The target was GDP-mannose pyrophosphatase from Henriciella.

Target sequence: MSKAGPGSRVKIIGQTILSDDWATLTKYAFDYQRRDGQWERQDREVYHRGDSVAVLPFDPNRNTVLLLRQFRLAAALNEDGGAMIEACAGAVEDESLDVTVHREALEELGYRLNKVTRAFMAYSTPGSMTERIYCYTAHYTPTDKVENGGGRADEGEDIEVLEMPLDEAYAMVASGTIMDAKTILLLQHLKLSLG

Starting minibinder sequence: RRKYEYEVIEVTVENAKLGEDGTTAKKPIIDVAEDGQSIQSSDVSPKTSIAKGDVVYLRRAGKLYAALVLDVDAAARTLTVFVRVN

Predicted structure:
Amino acid sequence: MSKAGPGSRVKIIGQTILSDDWATLTKYAFDYQRRDGQWERQDREVYHRGDSVAVLPFDPNRNTVLLLRQFRLAAALNEDGGAMIEACAGAVEDESLDVTVHREALEELGYRLNKVTRAFMAYSTPGSMTERIYCYTAHYTPTDKVENGGGRADEGEDIEVLEMPLDEAYAMVASGTIMDAKTILLLQHLKLSLG
Amino acid sequence: RRKYEYEVIEVTVENAKLGEDGTTAKKPIIDVAEDGQSIQSSDVSPKTSIAKGDVVYLRRAGKLYAALVLDVDAAARTLTVFVRVN
Repeated sequence: MSKAGPGSRVKIIGQTILSDDWATLTKYAFDYQRRDGQWERQDREVYHRGDSVAVLPFDPNRNTVLLLRQFRLAAALNEDGGAMIEACAGAVEDESLDVTVHREALEELGYRLNKVTRAFMAYSTPGSMTERIYCYTAHYTPTDKVENGGGRADEGEDIEVLEMPLDEAYAMVASGTIMDAKTILLLQHLKLSLG
Repeated sequence: RRKYEYEVIEVTVENAKLGEDGTTAKKPIIDVAEDGQSIQSSDVSPKTSIAKGDVVYLRRAGKLYAALVLDVDAAARTLTVFVRVN
């Protein structure tokens, strides 16, 4: 069932699937009622890629966080090097959000997690994507590394696990070394929660 | 696009406090014996709490899986868990 925005202010007129490969890109034609009451026809392309989780594990005894580095074609196309430093993240599956967080941490980082806590939810790119990112913090200790990590090669993942002091990671936000939105949000959230 | 497989399985746990709230506790690793015998794990102790809605880690044939606890039977010493197997 299609759910239009604020009640009667949006009327979907039609839609065309532009691409249906990895995820679905649909062009919607709709009538939108402006704040002054006038109706106008708009077109928008919307990418339906599903929802995700992200988690920033923290060791409170050593003040370290777990991050990862992986190649991102989109960043490479913008000439930002392609290697992005990110919080562990993955697509939500037919599991609870909490189970998804634990599974992604095992696969990508090699860690079991403690005190997995919902921090916030954010849209990643609401101008063009339906994706919601459910963001979590968690705790870990050195003995919680129970697998190698690195991601699933059969899904094309090639992940370098990074462990560093929180303050070093936070400084990388200011310097522009960390430029991934969900990762910036989680680092700032954690820093604020400790201060 | 890969199709994932899920199982609902029953796992016996000898030492944990079953049915008590452990939502803030360290999530245990439970070794699942290949012949279906009772599970012993260094990570599960009488202080470990496992309740419905918890996540546990199952080690099966050397591989770890995150599993959702669907139900707990304290009298039978069993968990019913939902787990992805591929």

All structures and effects on binding were predicted computationally, and none was measured.

The first variant, combining Y to F at position 65 with L to I at position 68, appeared strongly detrimental to predicted binding relative to the starting design, which served as the initial reference. In the binder's fifth strand, Y65 had only grazed target L106, while L68 had rested against target V99. The variant could not be placed reliably on the target, so its contacts offered no explanation, and neither mutation could be singled out.

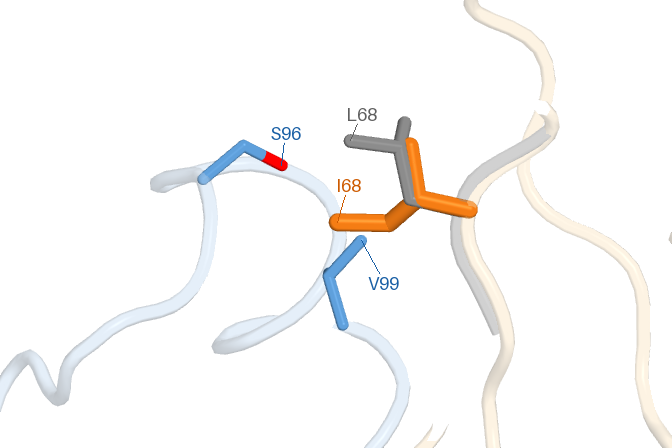
L to I at position 68, with the variant overlaid on the reference pose, showing the old side chain in gray, the new one in orange and target S96 and V99 in blue. Only one of the repeated predictions is pictured each time, with dashes for its possible hydrogen bonds; a bond that most other predictions lack is treated as absent in the text.

When Y to K at position 6 was paired with A to M at position 66, predicted binding worsened greatly. Binder Y6 had lain against target D94, and binder A66 against H102 and R103 of a target helix. No dependable complex emerged for the variant. Loss of the aromatic ring, crowding of the helix by methionine, or both may have been responsible.

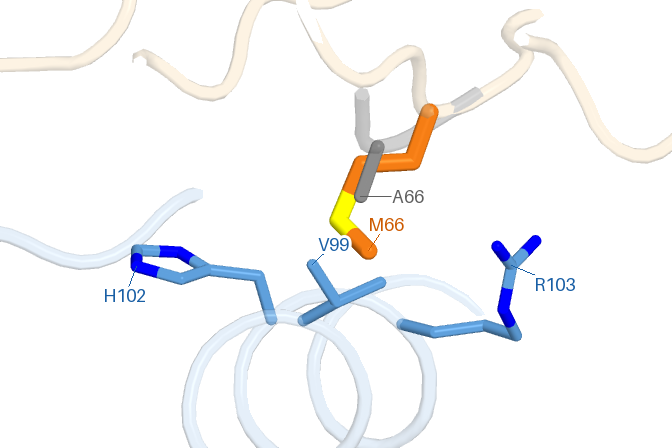
A to M at position 66, with target V99, H102 and R103.

Judged against the reference, Y to D at position 57 with N to D at position 86 conferred greatly diminished predicted binding. Binder Y57, in the fourth strand, had contacted target H102, L106 and R112, with hydrogen bonds to H102 and the L113 backbone. The backbone of binder N86 had hydrogen-bonded to target R152. The variant's binding mode was uncertain, but a short, charged aspartate seemed unlikely to replace the surface and reach of tyrosine.

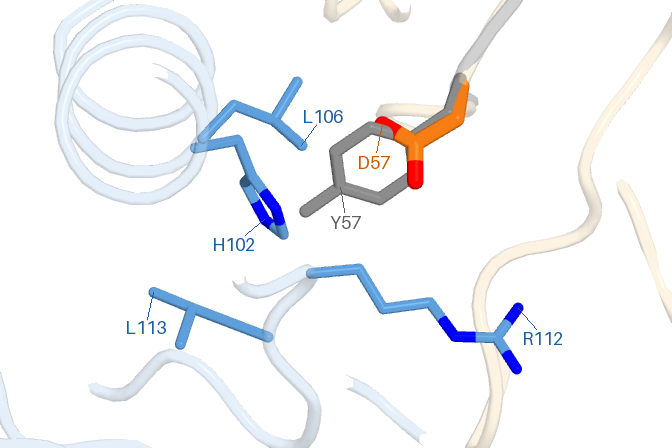
Y to D at position 57, overlaid on the reference pose, with target H102, L106, R112 and L113.

The single mutation A to L at position 66 appeared detrimental to modelled binding. Alanine had fitted against target H102 and R103, whereas the leucine variant found no reliable placement. This suggested that the binder's strand approached the target helix too closely at this point to accommodate a bulky side chain.

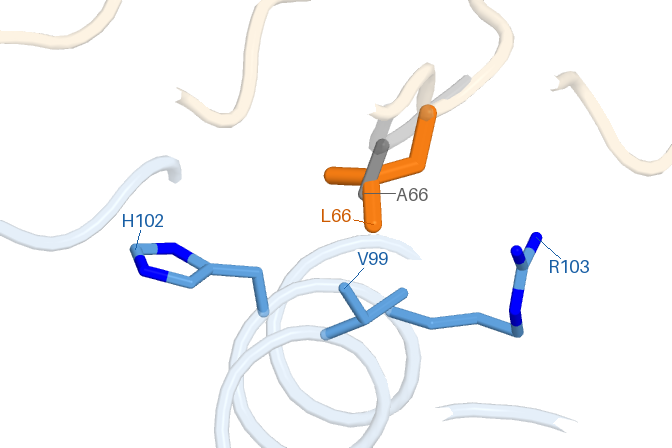
A to L at position 66, beside target V99, H102 and R103.

With F to R at position 82, predicted binding improved. The phenylalanine, in the binder's sixth strand, had scarcely reached target D94, whereas arginine formed a hydrogen bond to its backbone. A long, positively charged donor plausibly suited this acidic loop better than a nonpolar ring. The gain came although binder K26 lost contact with target N114, and binder Y57 lost its packing against target H102 and its bond to the L113 backbone. This variant became the reference.

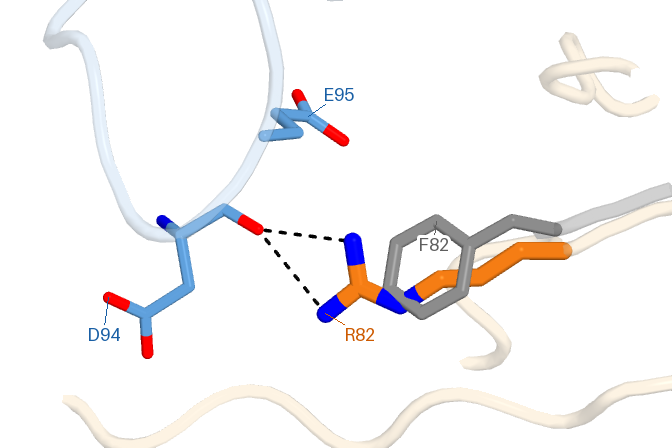
F to R at position 82, with target D94 and E95.

Relative to that reference, Q to D at position 40 with L to E at position 68 conferred improved computed binding. Binder position 40, in a loop, had no persistent target contact before or after, and E68 lay against target V99 as leucine had. Elsewhere, binder V55 and Y57 gained packing against target D98 and H102, respectively, while binder L64 lost its packing against target E147. The contacts did not establish which mutation helped, and both were carried forward.

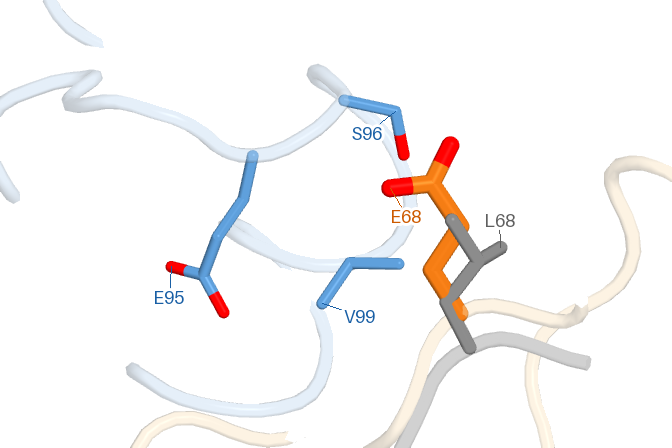
L to E at position 68, with target E95, S96 and V99.

The combination of P to L at position 28 and Y to H at position 57 appeared highly detrimental to predicted binding. Either residue at binder position 28 only brushed target R112. Histidine at position 57 kept contact with target L106 and R112 but no longer engaged H102. Binder K26 and K27 also lost their packing against the target, although K27 gained a salt bridge to target D144. The shorter reach of histidine was a plausible cause, though it was not tested alone.

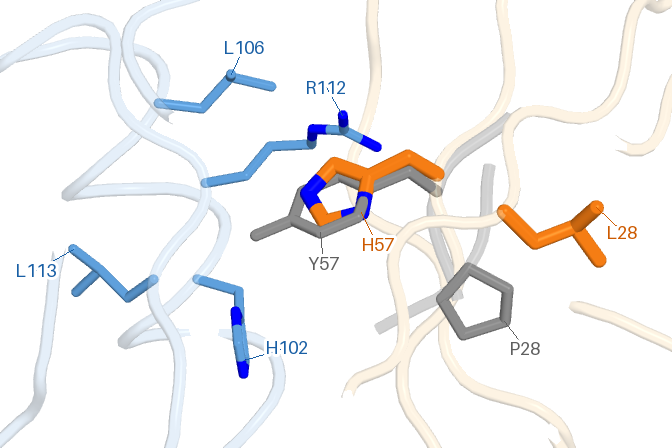
Y to H at position 57 and P to L at position 28, with target H102, L106, R112 and L113.

For K to P at position 27 together with V to F at position 83, the prediction was that binding improved. Proline preserved the binder loop's contact with target H102 but gave up a backbone hydrogen bond to target R112. Binder position 83 made no lasting target contact in either form, while binder R82 gained a salt bridge to target D94. A stiffer loop or an indirect adjustment of the sixth strand might have contributed. Both mutations entered the reference.

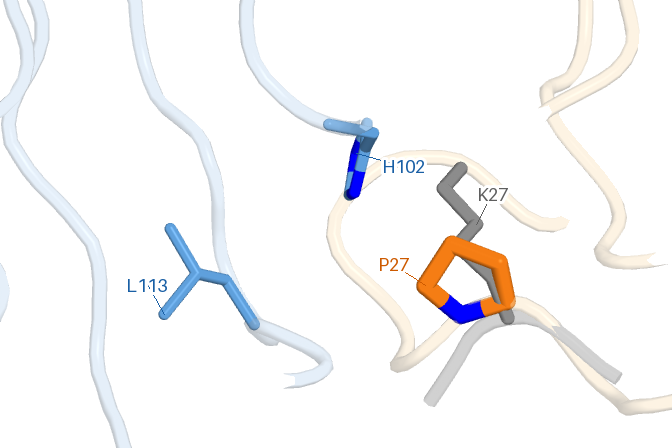
K to P at position 27, with target H102 and L113.

Compared with the updated reference, P to N at position 27 with E to L at position 68 conferred essentially no change in predicted binding. Binder N27 kept the contact with target H102 and restored the backbone bond to target R112, while binder L68 still met target V99. Binder Y57 also regained its bond to the backbone of target L113. Both positions seemed to allow some variation, unless opposing effects had cancelled, and the reference was retained.

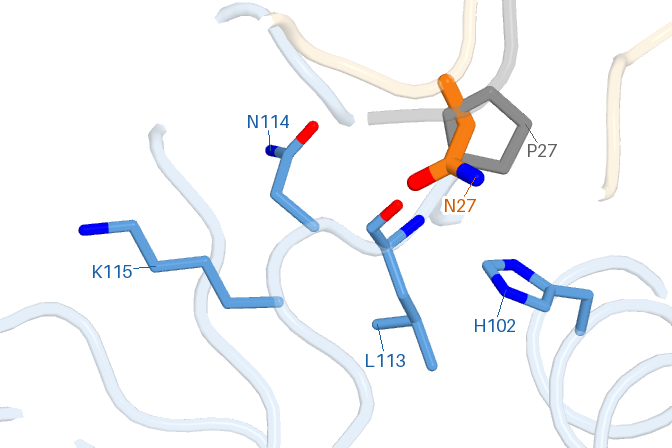
P to N at position 27, with target H102, L113, N114 and K115.

Introduced together, Y to K at position 6 and N to W at position 86 appeared strongly detrimental to computed binding. Binder Y6 had lain across target D94 and E95 and hydrogen-bonded to the D94 backbone; lysine held no stable contact, despite its complementary charge. Binder W86 packed against target E107 and R152 but lacked the earlier backbone bond to R152. Both variants carrying K6 had thus fared very poorly, which implicated the loss of tyrosine without isolating it.

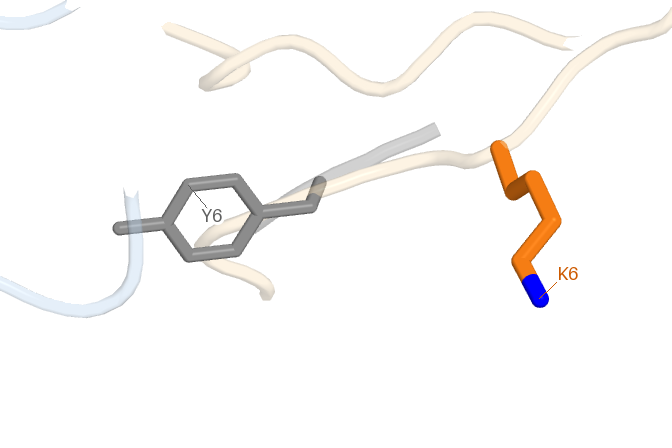
Y to K at position 6, with the reference binder overlaid on the variant's pose and no target residue near enough to be drawn.

When R to P at position 84 was examined alone, predicted binding worsened. The arginine had packed against target R103 and formed a salt bridge with E107, despite the nearby positive charges of target R103 and R152. Proline only skimmed R103. Binder Y4 exchanged its bond to target E155 for bonds to R103 and E107, and binder Y6 lost part of its hold on the acidic loop. The lost salt bridge probably mattered, although proline, lacking a backbone amide hydrogen, may also have disturbed the strand.

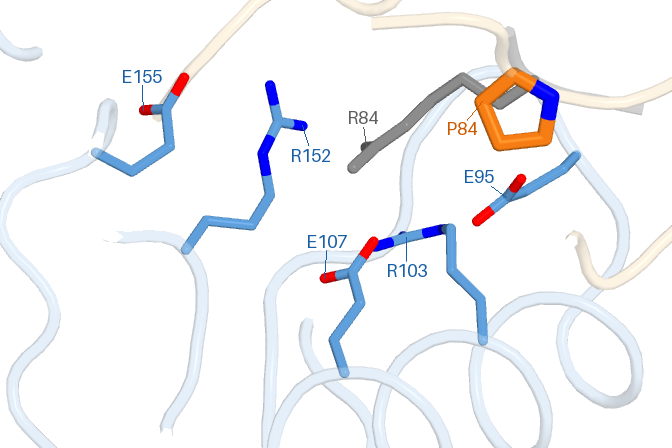
R to P at position 84, with target E95, R103, E107, R152 and E155.

Against the same reference, Y to N at position 57 with R to D at position 84 conferred much weaker predicted binding. Binder N57 made only marginal contact with target L106 and R112 and none with H102. Binder D84 found no steady partner, even with target R103 and R152 in the vicinity, and binder Y4 and Y6 lost hydrogen bonds to the target. Both replacements were probably too short to span the gaps their predecessors had filled.

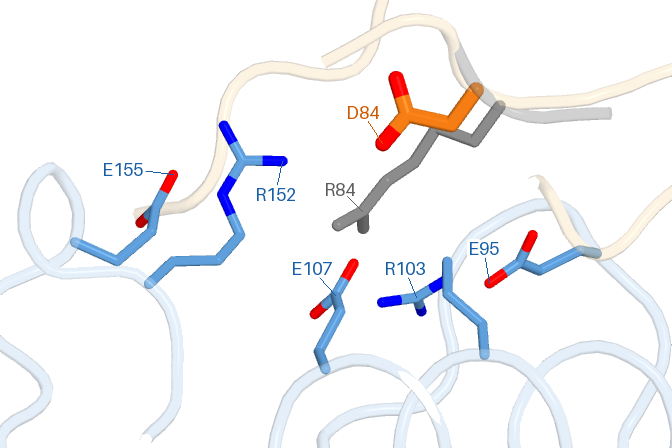
R to D at position 84, with target E95, R103, E107, R152 and E155.

The pairing of R to Y at position 1 with P to E at position 28 appeared detrimental to modelled binding. Binder R1 had hydrogen-bonded to the backbone of target W22, and tyrosine bonded to and packed against both D21 and W22. Binder E28, however, lost proline's faint contact with target R112. In the same binder loop, T24 lost its backbone bond to target K115, and K26 its packing against target R112. Disturbance of this loop may have outweighed the added terminal contacts.

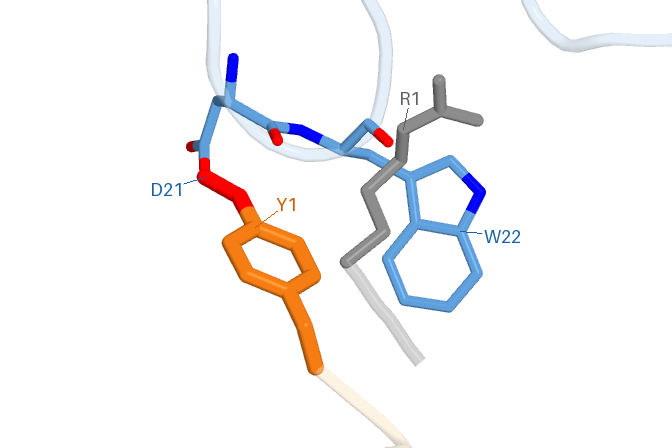
R to Y at position 1, with the reference binder overlaid on the variant's pose, beside target D21 and W22.

In the variant bearing K to W at position 26 and E to T at position 68, predicted binding worsened. Binder K26 had lain along target R112 and N114 and formed a salt bridge with D144, none of which tryptophan maintained. Binder T68 only grazed target S96 and V99, where glutamate had packed against V99. Binder T24 and P27 also lost their contacts with target K115 and H102, respectively. Contact declined at both sites, so either mutation could have been responsible.

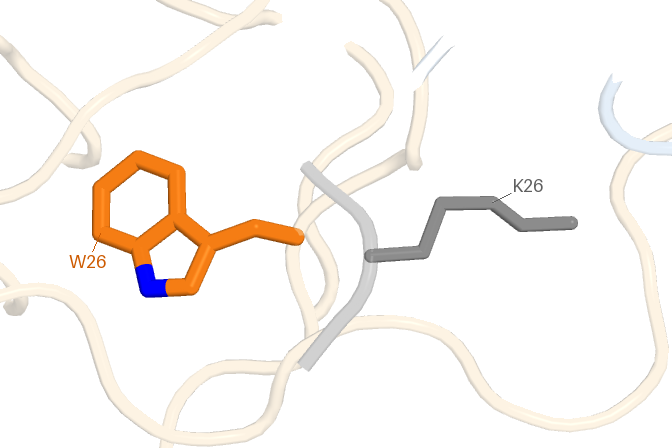
K to W at position 26, with the reference binder overlaid on the variant's pose and no target residue within drawing range.

Judged against the reference, Y to R at position 57 conferred greatly diminished computed binding. Arginine kept a hydrogen bond to target H102 and contact with R112, but it no longer packed against H102 or L106, and it placed a positive charge beside that of R112. This single mutation suggested that hydrogen bonding alone was insufficient here, and that the site favored a large, neutral aromatic side chain, consistent with the aspartate, histidine and asparagine variants.

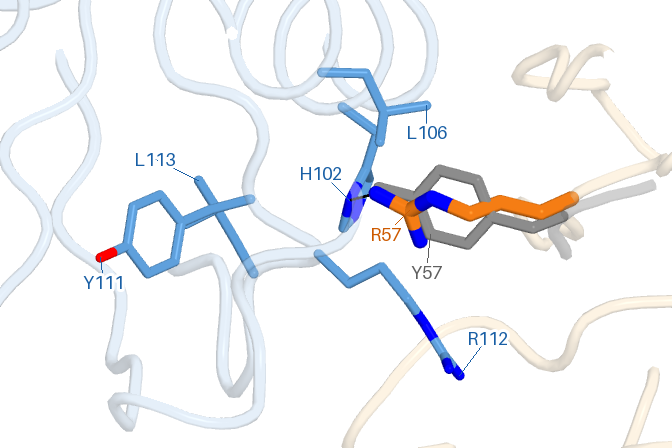
Y to R at position 57, with target H102, L106, Y111, R112 and L113.

On its own, A to I at position 67 appeared detrimental to predicted binding. Both residues, in the binder's fifth strand, made only glancing contact with target V99. Binder T24 lost its backbone bond to target K115, and binder Y6 shifted its hydrogen bond from the backbone of target D94 to the side chain. The local contacts did not explain the result, although the added bulk may have strained the binder's own packing.

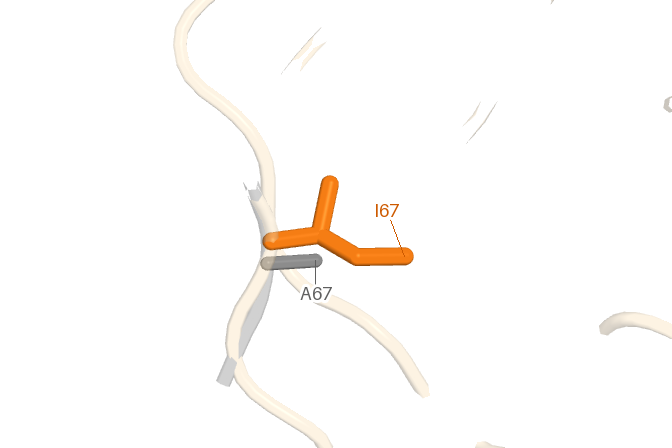
A to I at position 67, with no target residue close enough to be shown.

With the charge reversal K to E at position 26, predicted binding held at about the reference level. Lysine had formed a salt bridge with target D144 while lying near the like charge of target R112. Glutamate inverted this arrangement, pairing with R112 and lying near D144, and it preserved contact with target N114. One attraction and one repulsion had apparently been traded for another such pair. The mutation was not carried forward.

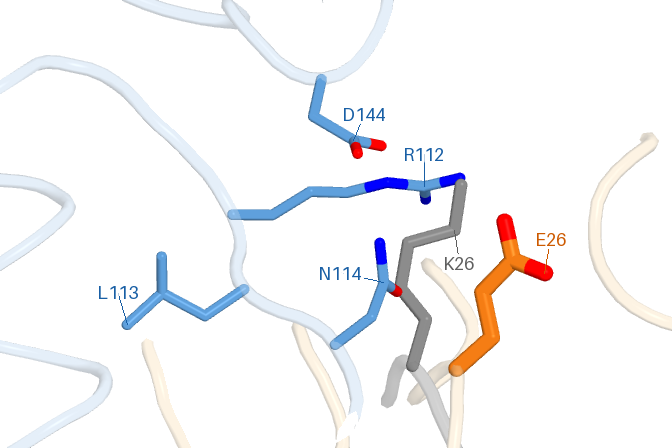
K to E at position 26, with target R112, L113, N114 and D144.

Relative to the reference, R to K at position 2 conferred no appreciable change in predicted binding. Both side chains rested against target E155, and lysine added a salt bridge to it. An ion pair so near the binder's terminus may have contributed little, since flexibility and competing water often offset such interactions. The reference was kept.

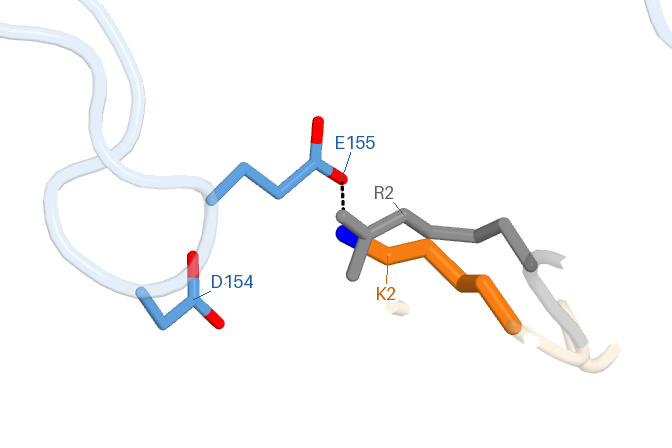
R to K at position 2, with target D154 and E155.

The best design overall therefore carried Q to D at position 40, L to E at position 68, F to R at position 82, K to P at position 27 and V to F at position 83. Its predicted binding was far better than that of the starting design, and its interface was modelled with confidence.

Final sequence: RRKYEYEVIEVTVENAKLGEDGTTAKPPIIDVAEDGQSIDSSDVSPKTSIAKGDVVYLRRAGKLYAAEVLDVDAAARTLTVRFRVN

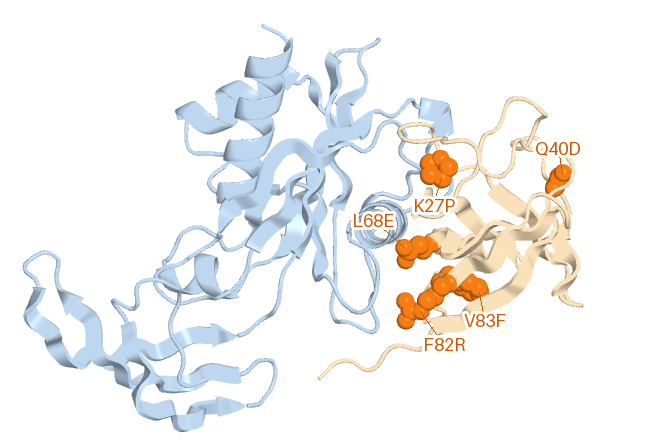
The whole final complex, with the target in pale blue, the binder in pale orange and the side chains that differ from the start as orange spheres.

Taken together, the predictions favored a binder whose strands lay closely against the target helix bearing V99, H102, R103 and L106. Tyrosine at binder position 57 was the clearest preference, combining aromatic packing with a hydrogen bond to target H102. Alongside it, the small alanine was preferred at position 66, with binder V55 and L64 providing further nonpolar contact, and alanine also outperformed isoleucine at position 67. Arginines at binder positions 82 and 84 suited the acidic target residues D94 and E107, respectively, and tyrosine at position 6 seemed to suit target D94 and E95, though only paired mutations supported this.

The predictions tolerated lysine or glutamate at binder position 26 and either arginine or lysine at position 2, and asparagine at 27 with leucine at 68 did about as well as proline with glutamate. They disfavored added bulk at positions 66 and 67, shorter or charged replacements for binder Y57, and loss of binder R84. Complementary charge and additional contacts at the termini were not enough to improve predicted binding in variants that gave up established contacts elsewhere.